Designing a minibinder for a rhodanese-like domain-containing protein from Eubacteriales

Target sequence: MTGYRQTLYATISFQELEQWMDQEVPMKIIDLRDASSYAASHFTGAINLPYEEMDDWLTDLPWGETLVFYCSRGSTSMMVCNRLSTAGYMVVNVAGGYTFYKGRYTERMND

Starting binder, 94 residues: DDDEKIILYMDGNTVIINVVVPDDKEKLEALNLLANIMFEKGPKEVELTKKQLKKLADVFKNEKDEKKKIEKLKEILKEILPDVDIEEEDLEGF

In silico complex, binder last:
Amino acid sequence: MTGYRQTLYATISFQELEQWMDQEVPMKIIDLRDASSYAASHFTGAINLPYEEMDDWLTDLPWGETLVFYCSRGSTSMMVCNRLSTAGYMVVNVAGGYTFYKGRYTERMND
Amino acid sequence: DDDEKIILYMDGNTVIINVVVPDDKEKLEALNLLANIMFEKGPKEVELTKKQLKKLADVFKNEKDEKKKIEKLKEILKEILPDVDIEEEDLEGF
Repeated sequence: MTGYRQTLYATISFQELEQWMDQEVPMKIIDLRDASSYAASHFTGAINLPYEEMDDWLTDLPWGETLVFYCSRGSTSMMVCNRLSTAGYMVVNVAGGYTFYKGRYTERMND
Repeated sequence: DDDEKIILYMDGNTVIINVVVPDDKEKLEALNLLANIMFEKGPKEVELTKKQLKKLADVFKNEKDEKKKIEKLKEILKEILPDVDIEEEDLEGF
């Protein structure tokens, strides 16, 4: 009998991500939204790796670092986390998506 | 099968899902909604069947009117989370 297993990644809130920022947890935060959305507003320190370009950036991801993914509403980041955790990356999904984030860790491109 | 159970549970400040759900955009959106409700409204465990997950996913796929979408989501969430008071603002934007 093959065993079924839980997901290989955790899902956190943006509030928990804020705590990780406050505690200077080593991580790389990745915004999966399109470039215009990222430019207008994104989580502080996030880099933009648009989901539609995943085949282009996938092989450039660092091993051995915690990779934190968010998108607009959360489904795309779960798809990415499903794929990357199966490949052995240490990944975290952020629930709710950036659309609903009204917290203190916001920046925009050229700020 | 439609009666199989999916469990989301809180482990510390993180949510874990007991099974890997296929890459179905609307199903993953539904799971993301449930996780967000856990963070905002407090339940530490959510259990649903694959049939109930499909019901949620079908609302995201088929319902274009935001007000009707919220109403249908609330009905299904009352089945899944009868003890949680789900408000309209909890569902806006999904």

The site has two main parts. The binder's second strand runs along the target from Gln6 to Ile12, making backbone hydrogen bonds. Its first helix lies across target Met78 and Met79 and the loops around Gly74 and Ala95, reaching as far as Thr11, Ile12 and Ser13.

Every structure and effect here comes from a computed prediction of the interface, not from measurement. Each variant is built on the best design so far, called the parent, and its mutations carry forward only if it improves on that parent.

1. Q: Are Asn32 to Gln and Phe39 to Thr together likely to harm binding? A: Yes, they are predicted to be harmful. Both sit in the binder's first helix. Asn32 hydrogen-bonds to the backbone of target Arg73 and Gly96, while the longer Gln bonds to target Asn93 instead. Phe39 covers target Thr11, Ile12, Ser13 and Ala95, where the small Thr makes no lasting contact. Either loss could account for the result.

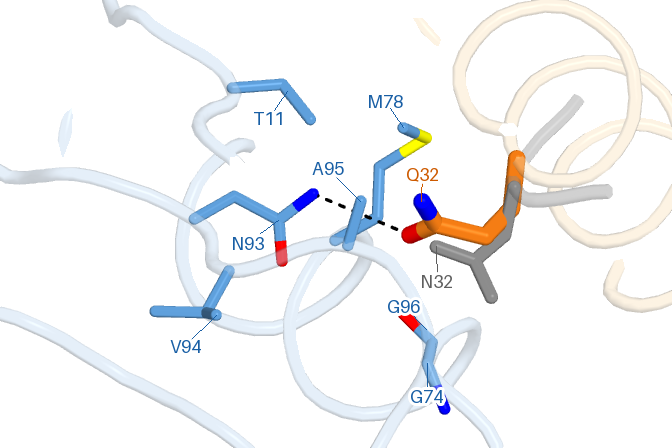
Binder Asn32 (gray) to Gln (orange), with target residues in blue, including Gly74, Met78, Asn93 and Gly96. Each close-up shows one of several predicted models, with close polar atoms joined by dashes; only those that persist from model to model count as bonds in the text.

2. Q: How do Asn32 to Tyr and Gly93 to Ser change affinity for the target? A: They probably lower it greatly. In the parent, Asn32 and the backbone of loop residue Gly93 both hydrogen-bond to target Arg73. The variant cannot be placed reliably on the target, so its contacts are unknown. Tyr may be too bulky for the space Asn occupies, though Ser could also contribute.

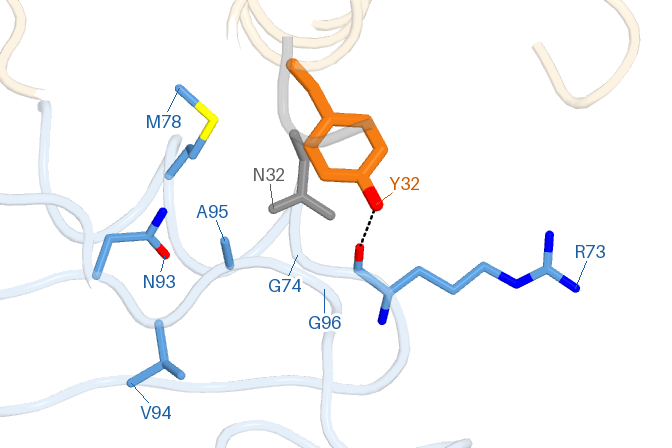
Binder Asn32 to Tyr, near target Arg73, Gly74, Ala95 and Gly96.

3. Q: What happens to predicted affinity with Val21 to Tyr and Asn32 to Thr? A: It falls sharply. No dependable bound structure emerges. The parent's Val21, in a loop, only grazes target Asn82, so Asn32 has more to lose. Every replacement of Asn32 so far fares poorly, suggesting that its short amide suits the target backbone, but each comes with another mutation.

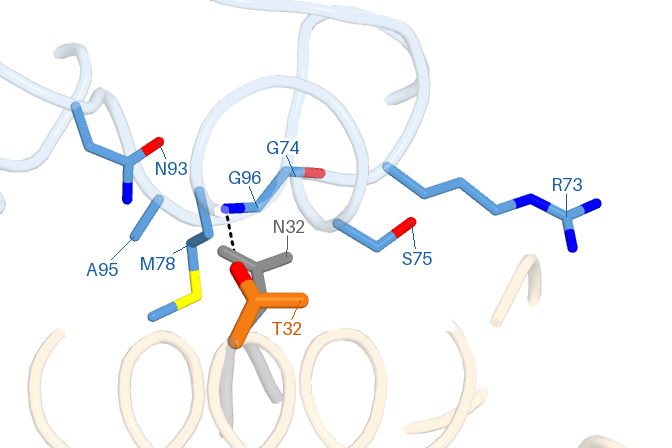
Binder Asn32 to Thr, near target Arg73, Gly74, Ser75 and Gly96.

4. Q: Assume Asn18 to Ile is introduced. Is binding predicted to drop? A: Yes, it is predicted to drop. Binder Asn18, just past the second strand, pairs its backbone with target Gln6. With Ile that bond disappears, as does the packing of binder Ile16 against target Ala10 and binder Val20 against target Thr7. A branched side chain may favor a loop shape that pairs less well.

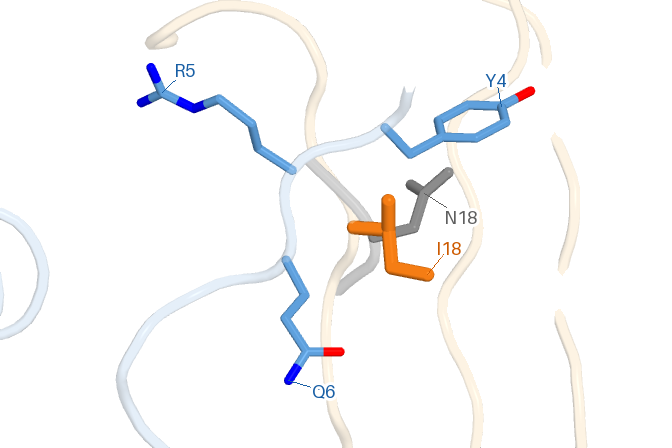
Binder Asn18 to Ile, beside target Tyr4, Arg5 and Gln6.

5. Q: Would you expect Val19 to Arg to loosen the binder's hold? A: No, it is predicted to tighten it. In the same binder loop, Val19 only brushes target Arg5, Gln6 and Thr7, whereas Arg reaches target Tyr4 and rests against it. A long side chain with a flat, charged tip suits an aromatic ring, which may explain the gain. This variant becomes the parent.

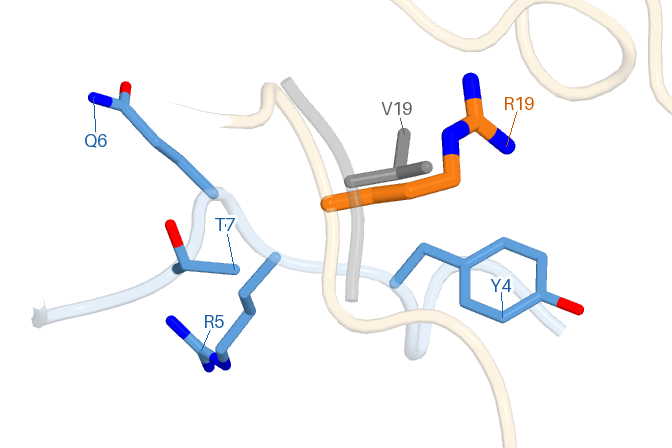
Binder Val19 to Arg, with target Tyr4, Arg5, Gln6 and Thr7.

6. Q: Weaker or stronger: the binder with Asp23 to Glu, Leu31 to Thr and Gly93 to Leu? A: Weaker, by prediction. At binder loop position 23, Glu trades a hydrogen bond to target Asn82 for a salt bridge with target Arg83. In the first helix, Thr31 still meets target Met78 but offers less nonpolar surface than Leu. Binder Leu93 touches target Phe100 and gives up the backbone bond to target Arg73. The cost cannot be assigned to any one mutation.

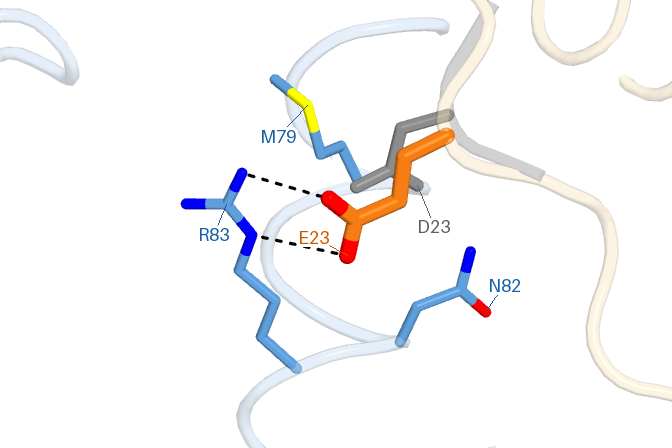
Binder Asp23 to Glu, with target Met79, Asn82 and Arg83.

7. Q: Are Tyr9 to Gln and Leu31 to Val likely to harm binding? A: Yes, harm is predicted. Tyr9, in the binder's first strand, hydrogen-bonds to target Gln6, and its shorter replacement finds no stable partner. Binder Val31 keeps the contact with target Met78, though it may fill the space less fully than Leu. Either change could be responsible.

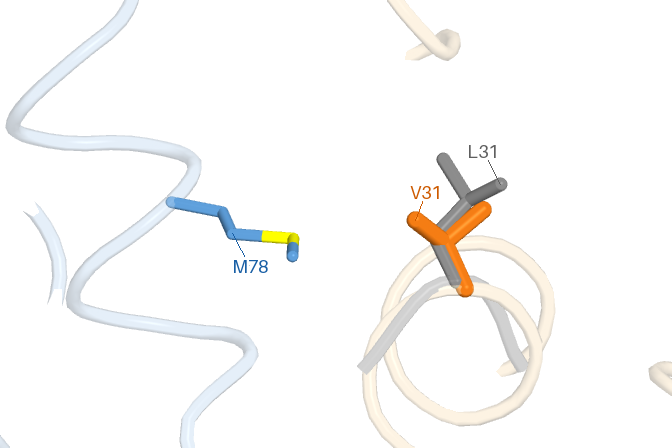
Binder Leu31 to Val, beside target Met78.

8. Q: How does Val15 to Asn change affinity for the target? A: It probably lowers it a great deal. Val15, in the binder's second strand, pairs its backbone with target Thr11. The variant's position on the target is too uncertain to read contacts from. Val is nonpolar and favors strands, while Asn is polar and forms them poorly, so the mutation may unsettle this pairing.

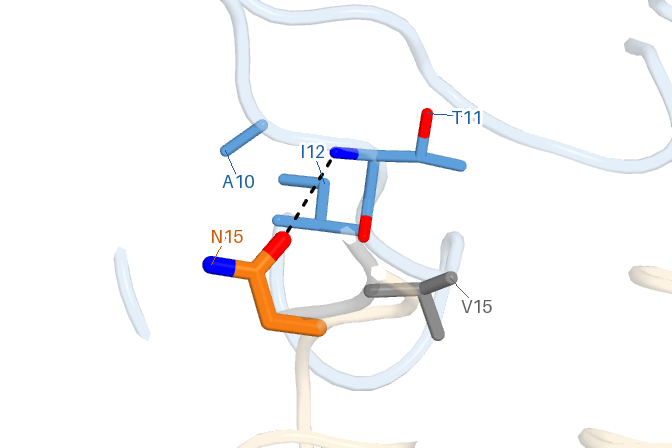
Binder Val15 to Asn, with target Ala10, Thr11 and Ile12.

9. Q: How does predicted affinity respond to Val15 to Ser? A: It falls steeply. Ser loses the backbone bond to target Thr11, and the disruption spreads along the strand: binder Ile16 leaves target Ala10, and binder Ile17 loses its backbone bond to target Thr7. Although these are backbone bonds, they seem to depend on a nonpolar side chain at position 15 to hold the strand in place.

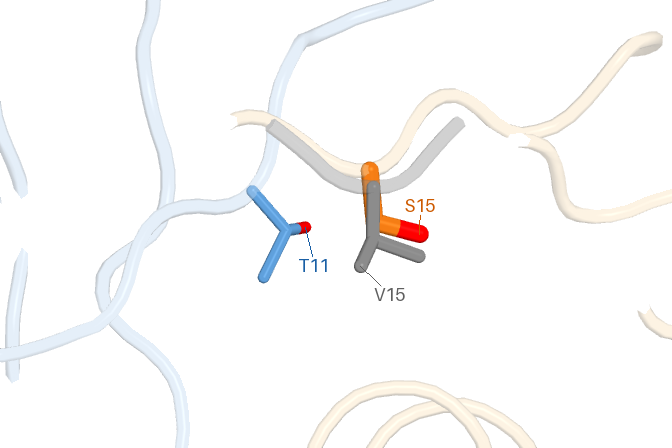
Binder Val15 to Ser, beside target Thr11.

10. Q: Suppose Asn13 to Arg is introduced. Is binding predicted to drop? A: Yes, a drop is predicted. Asn13, in the loop before the binder's second strand, lies against target Glu16. Arg keeps that contact and adds a salt bridge to the same residue. This looks favorable, so the contacts do not explain the result.

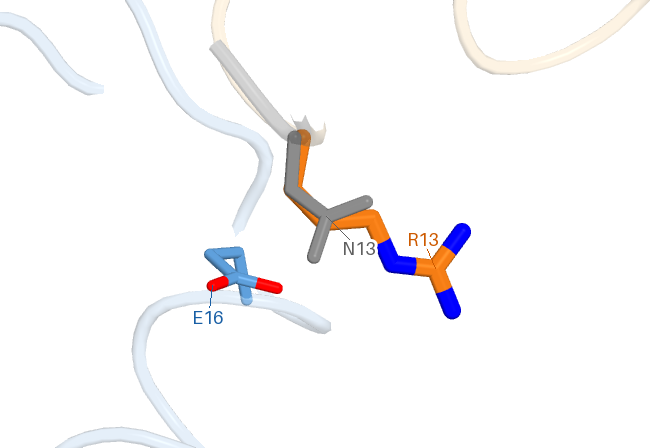
Binder Asn13 to Arg, beside target Glu16.

11. Q: Would you expect Thr14 to Arg, Leu28 to Phe and Glu29 to Met to loosen the binder's hold? A: No, the modelled hold tightens. On the binder's second strand, Arg14 retains target Ala10 and Ile12 and also reaches Trp20. On its first helix, Phe28 retains target Ser75, Met78 and Met79 and adds Asn82, while Met29 touches target Ser75 as Glu does. The larger side chains at 14 and 28 plausibly cover more surface, but no mutation is tested alone. All three enter the parent.

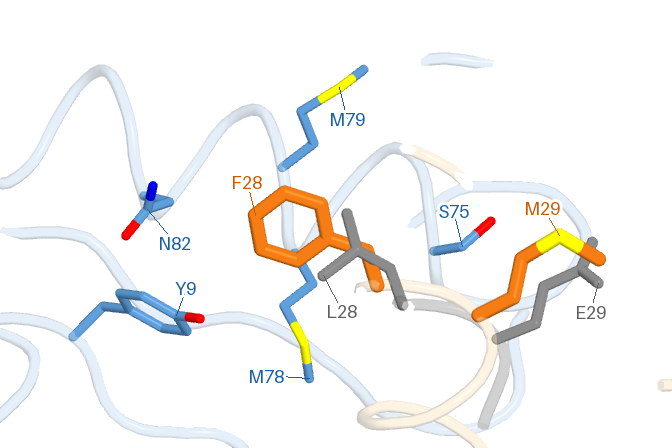
Binder Leu28 to Phe and Glu29 to Met, with target Ser75, Met78, Met79 and Asn82.

12. Q: Weaker or stronger: the binder with Tyr9 to Glu, Asn18 to Val and Phe28 to Ile? A: Much weaker, as modelled. Binder positions 9 and 18 both lose their hydrogen bonds to target Gln6, and Ile28 falls short of target Asn82. Elsewhere, binder Arg14 leaves target Trp20, and binder Asp23 leaves target Met79 and Arg83. Such scattered losses suggest a shift across the interface, with no single cause isolated.

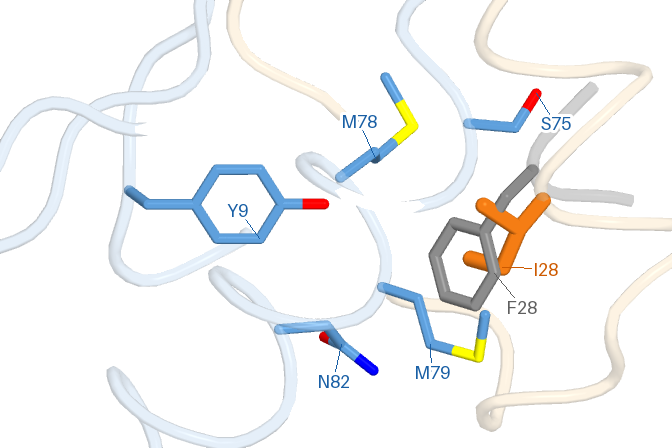
Binder Phe28 to Ile, with target Tyr9, Ser75, Met78, Met79 and Asn82.

13. Q: Are Val21 to Thr, Phe28 to His and Ala35 to Phe likely to harm binding? A: Yes, the predicted harm is severe. The variant has no trustworthy placement on the target. In the parent, Val21 skims target Asn82, and Ala35 in the first helix skims target Thr11 and Ala95, while Phe28 lies against target Met78 and Met79. The more polar His may suit those methionines poorly, but the three effects cannot be separated.

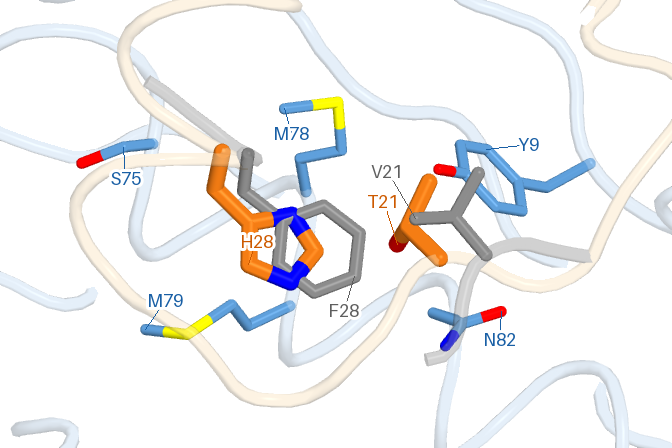
Binder Phe28 to His and Val21 to Thr, with target Ser75, Met78, Met79 and Asn82.

14. Q: How do Val20 to His and Ala35 to Phe change affinity for the target? A: They probably raise it. Where Ala hardly reaches, binder Phe35 lies against target Thr11, Met78 and Ala95, plausibly filling a gap. Binder His20 gives up the loop's packing against target Thr7 and only grazes target Asn82. Binder Asp23 hydrogen-bonds to that Asn82 but loses its salt bridge to target Arg83. Phe35 is the likelier contributor, though it is not isolated, and seems unlikely to explain variant 13 by itself. Both mutations join the parent.

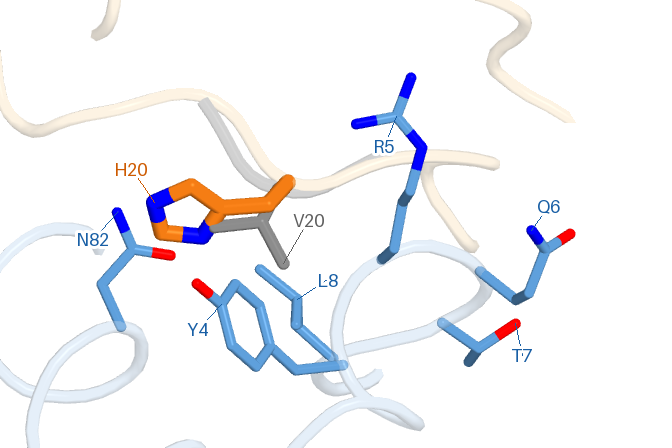
Binder Val20 to His, with target Tyr4 through Leu8 and Asn82.

15. Q: What happens to predicted affinity with Asn13 to Lys, Leu31 to Thr and Glu45 to Asn? A: It falls sharply. Binder Asn13 hydrogen-bonds to target Glu16, but Lys makes no lasting contact despite its complementary charge, and neighboring Arg14 loses target Ile12 and Trp20. Binder Thr31 still touches target Met78. Position 45, in the binder's third strand, has no stable target contact either way, so the other two mutations are the likelier causes.

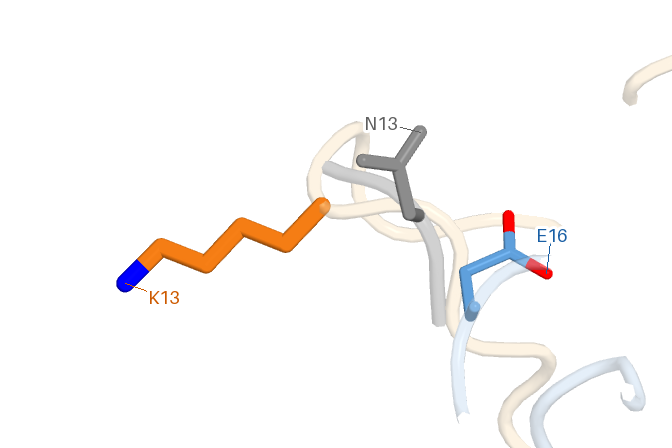
Binder Asn13 to Lys, beside target Glu16.

16. Q: Assume Asn36 to Asp is introduced. Is binding predicted to drop? A: Yes, a large drop is predicted. Asn36, in the binder's first helix, lightly touches target Ala95 and Gly96. Asp loses that touch, and binder Arg14 slips off target Trp20. These changes seem small for the effect; one possibility is that a negative charge is poorly tolerated near the target loop's backbone carbonyls.

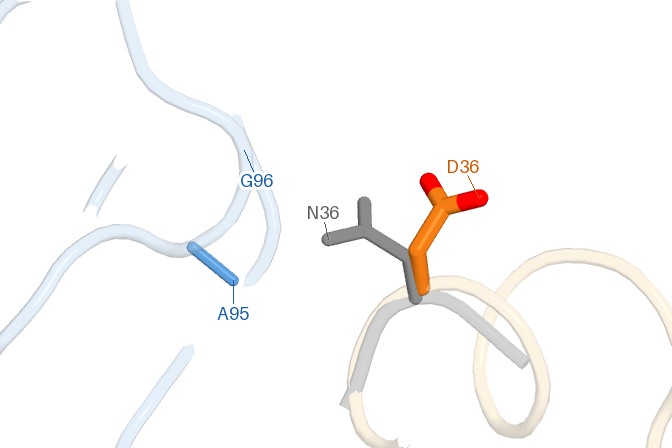
Binder Asn36 to Asp, with target Ala95 and Gly96.

17. Q: Would you expect Phe28 to Ile and Phe39 to Thr to loosen the binder's hold? A: Yes, the predicted hold loosens greatly. Binder Ile28 keeps the same target partners as Phe, but Thr39 loses target Thr11, Ile12 and Ser13 and scarcely reaches Ala95. Binder Arg14 also leaves target Ile12 and Trp20. Together with variant 1, this points toward the ring at 39, although Ile28 may share the blame.

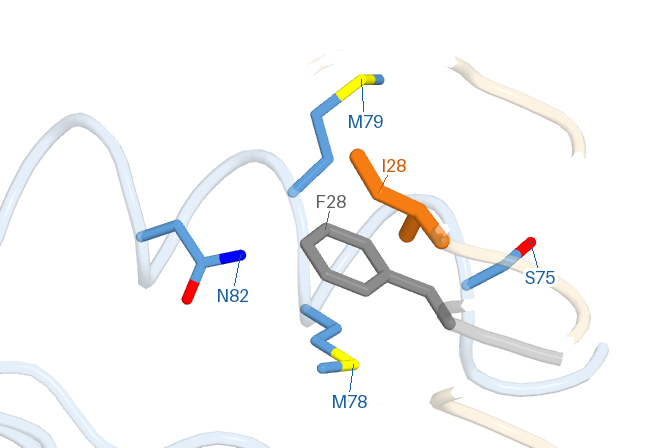
Binder Phe28 to Ile, with target Ser75, Met78, Met79 and Asn82.

18. Q: Weaker or stronger: the binder with Val15 to Ile and Ile17 to Leu? A: Neither; predicted binding is about the same. Binder Ile15 preserves the backbone bond to target Thr11, and binder position 17 stays in light contact with target Gln6 and Thr7. Both swaps keep the strand nonpolar, which may be why they are tolerated. The parent is retained.

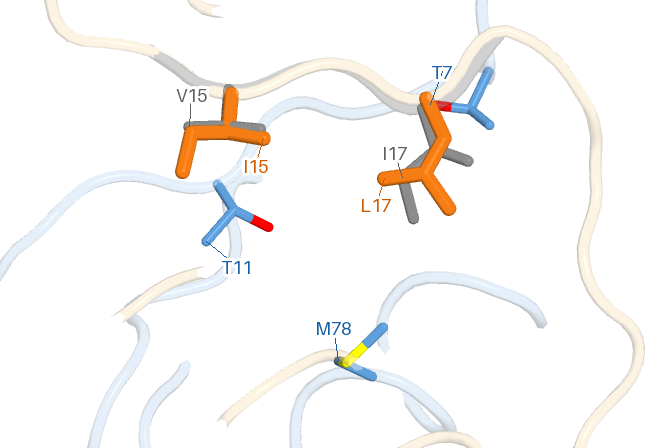
Binder Ile17 to Leu and Val15 to Ile, with target Thr7, Thr11 and Met78.

The best design overall is variant 14, carrying Thr14 to Arg, Val19 to Arg, Val20 to His, Leu28 to Phe, Glu29 to Met and Ala35 to Phe. It is predicted to bind far better than the starting binder, and its interface is modelled with confidence.

Final sequence: DDDEKIILYMDGNRVIINRHVPDDKEKFMALNLLFNIMFEKGPKEVELTKKQLKKLADVFKNEKDEKKKIEKLKEILKEILPDVDIEEEDLEGF

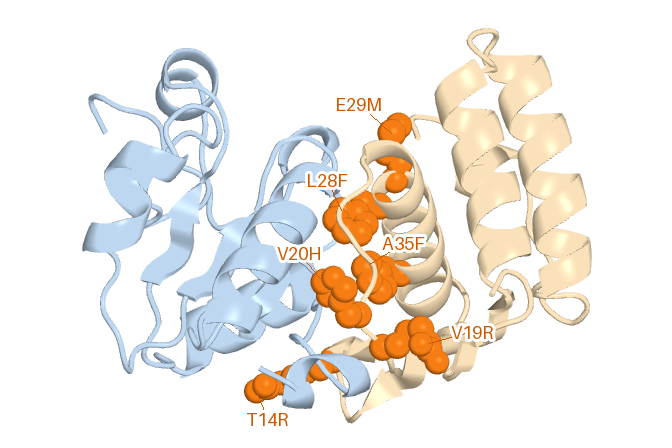
The final complex, with the target pale blue, the binder pale orange and side chains that differ from the start as orange spheres.

Against this target, the predictions favor a binder helix with large nonpolar side chains: Phe28 and Leu31 at the target's methionine patch, Phe35 between target Thr11, Met78 and Ala95, and Phe39 over target Thr11 to Ser13. Among them, the short amide of binder Asn32 bonds to the target backbone. These preferences come from combined mutations, so each residue's share is uncertain.

Along the binder's strand and loops, they favor Val or Ile at 15 for pairing with target Thr11, Asn13 beside target Glu16, Asn at 18, and a long Arg14 reaching target Trp20. Arg19 helps as a single mutation, although its contact with target Tyr4 is not among those of the final interface. Binder Val21 and Asp23 add hydrogen bonds to target Asn82, as binder Gly93 does to target Arg73.

The clearest things to avoid in the binder are small polar residues at 15, Asp at 36, Ile at 18 and Arg at 13. Combined mutations also argue against replacing Tyr9 or Asn32, or shrinking positions 28, 31 and 39. A new salt bridge does not by itself ensure better predicted binding.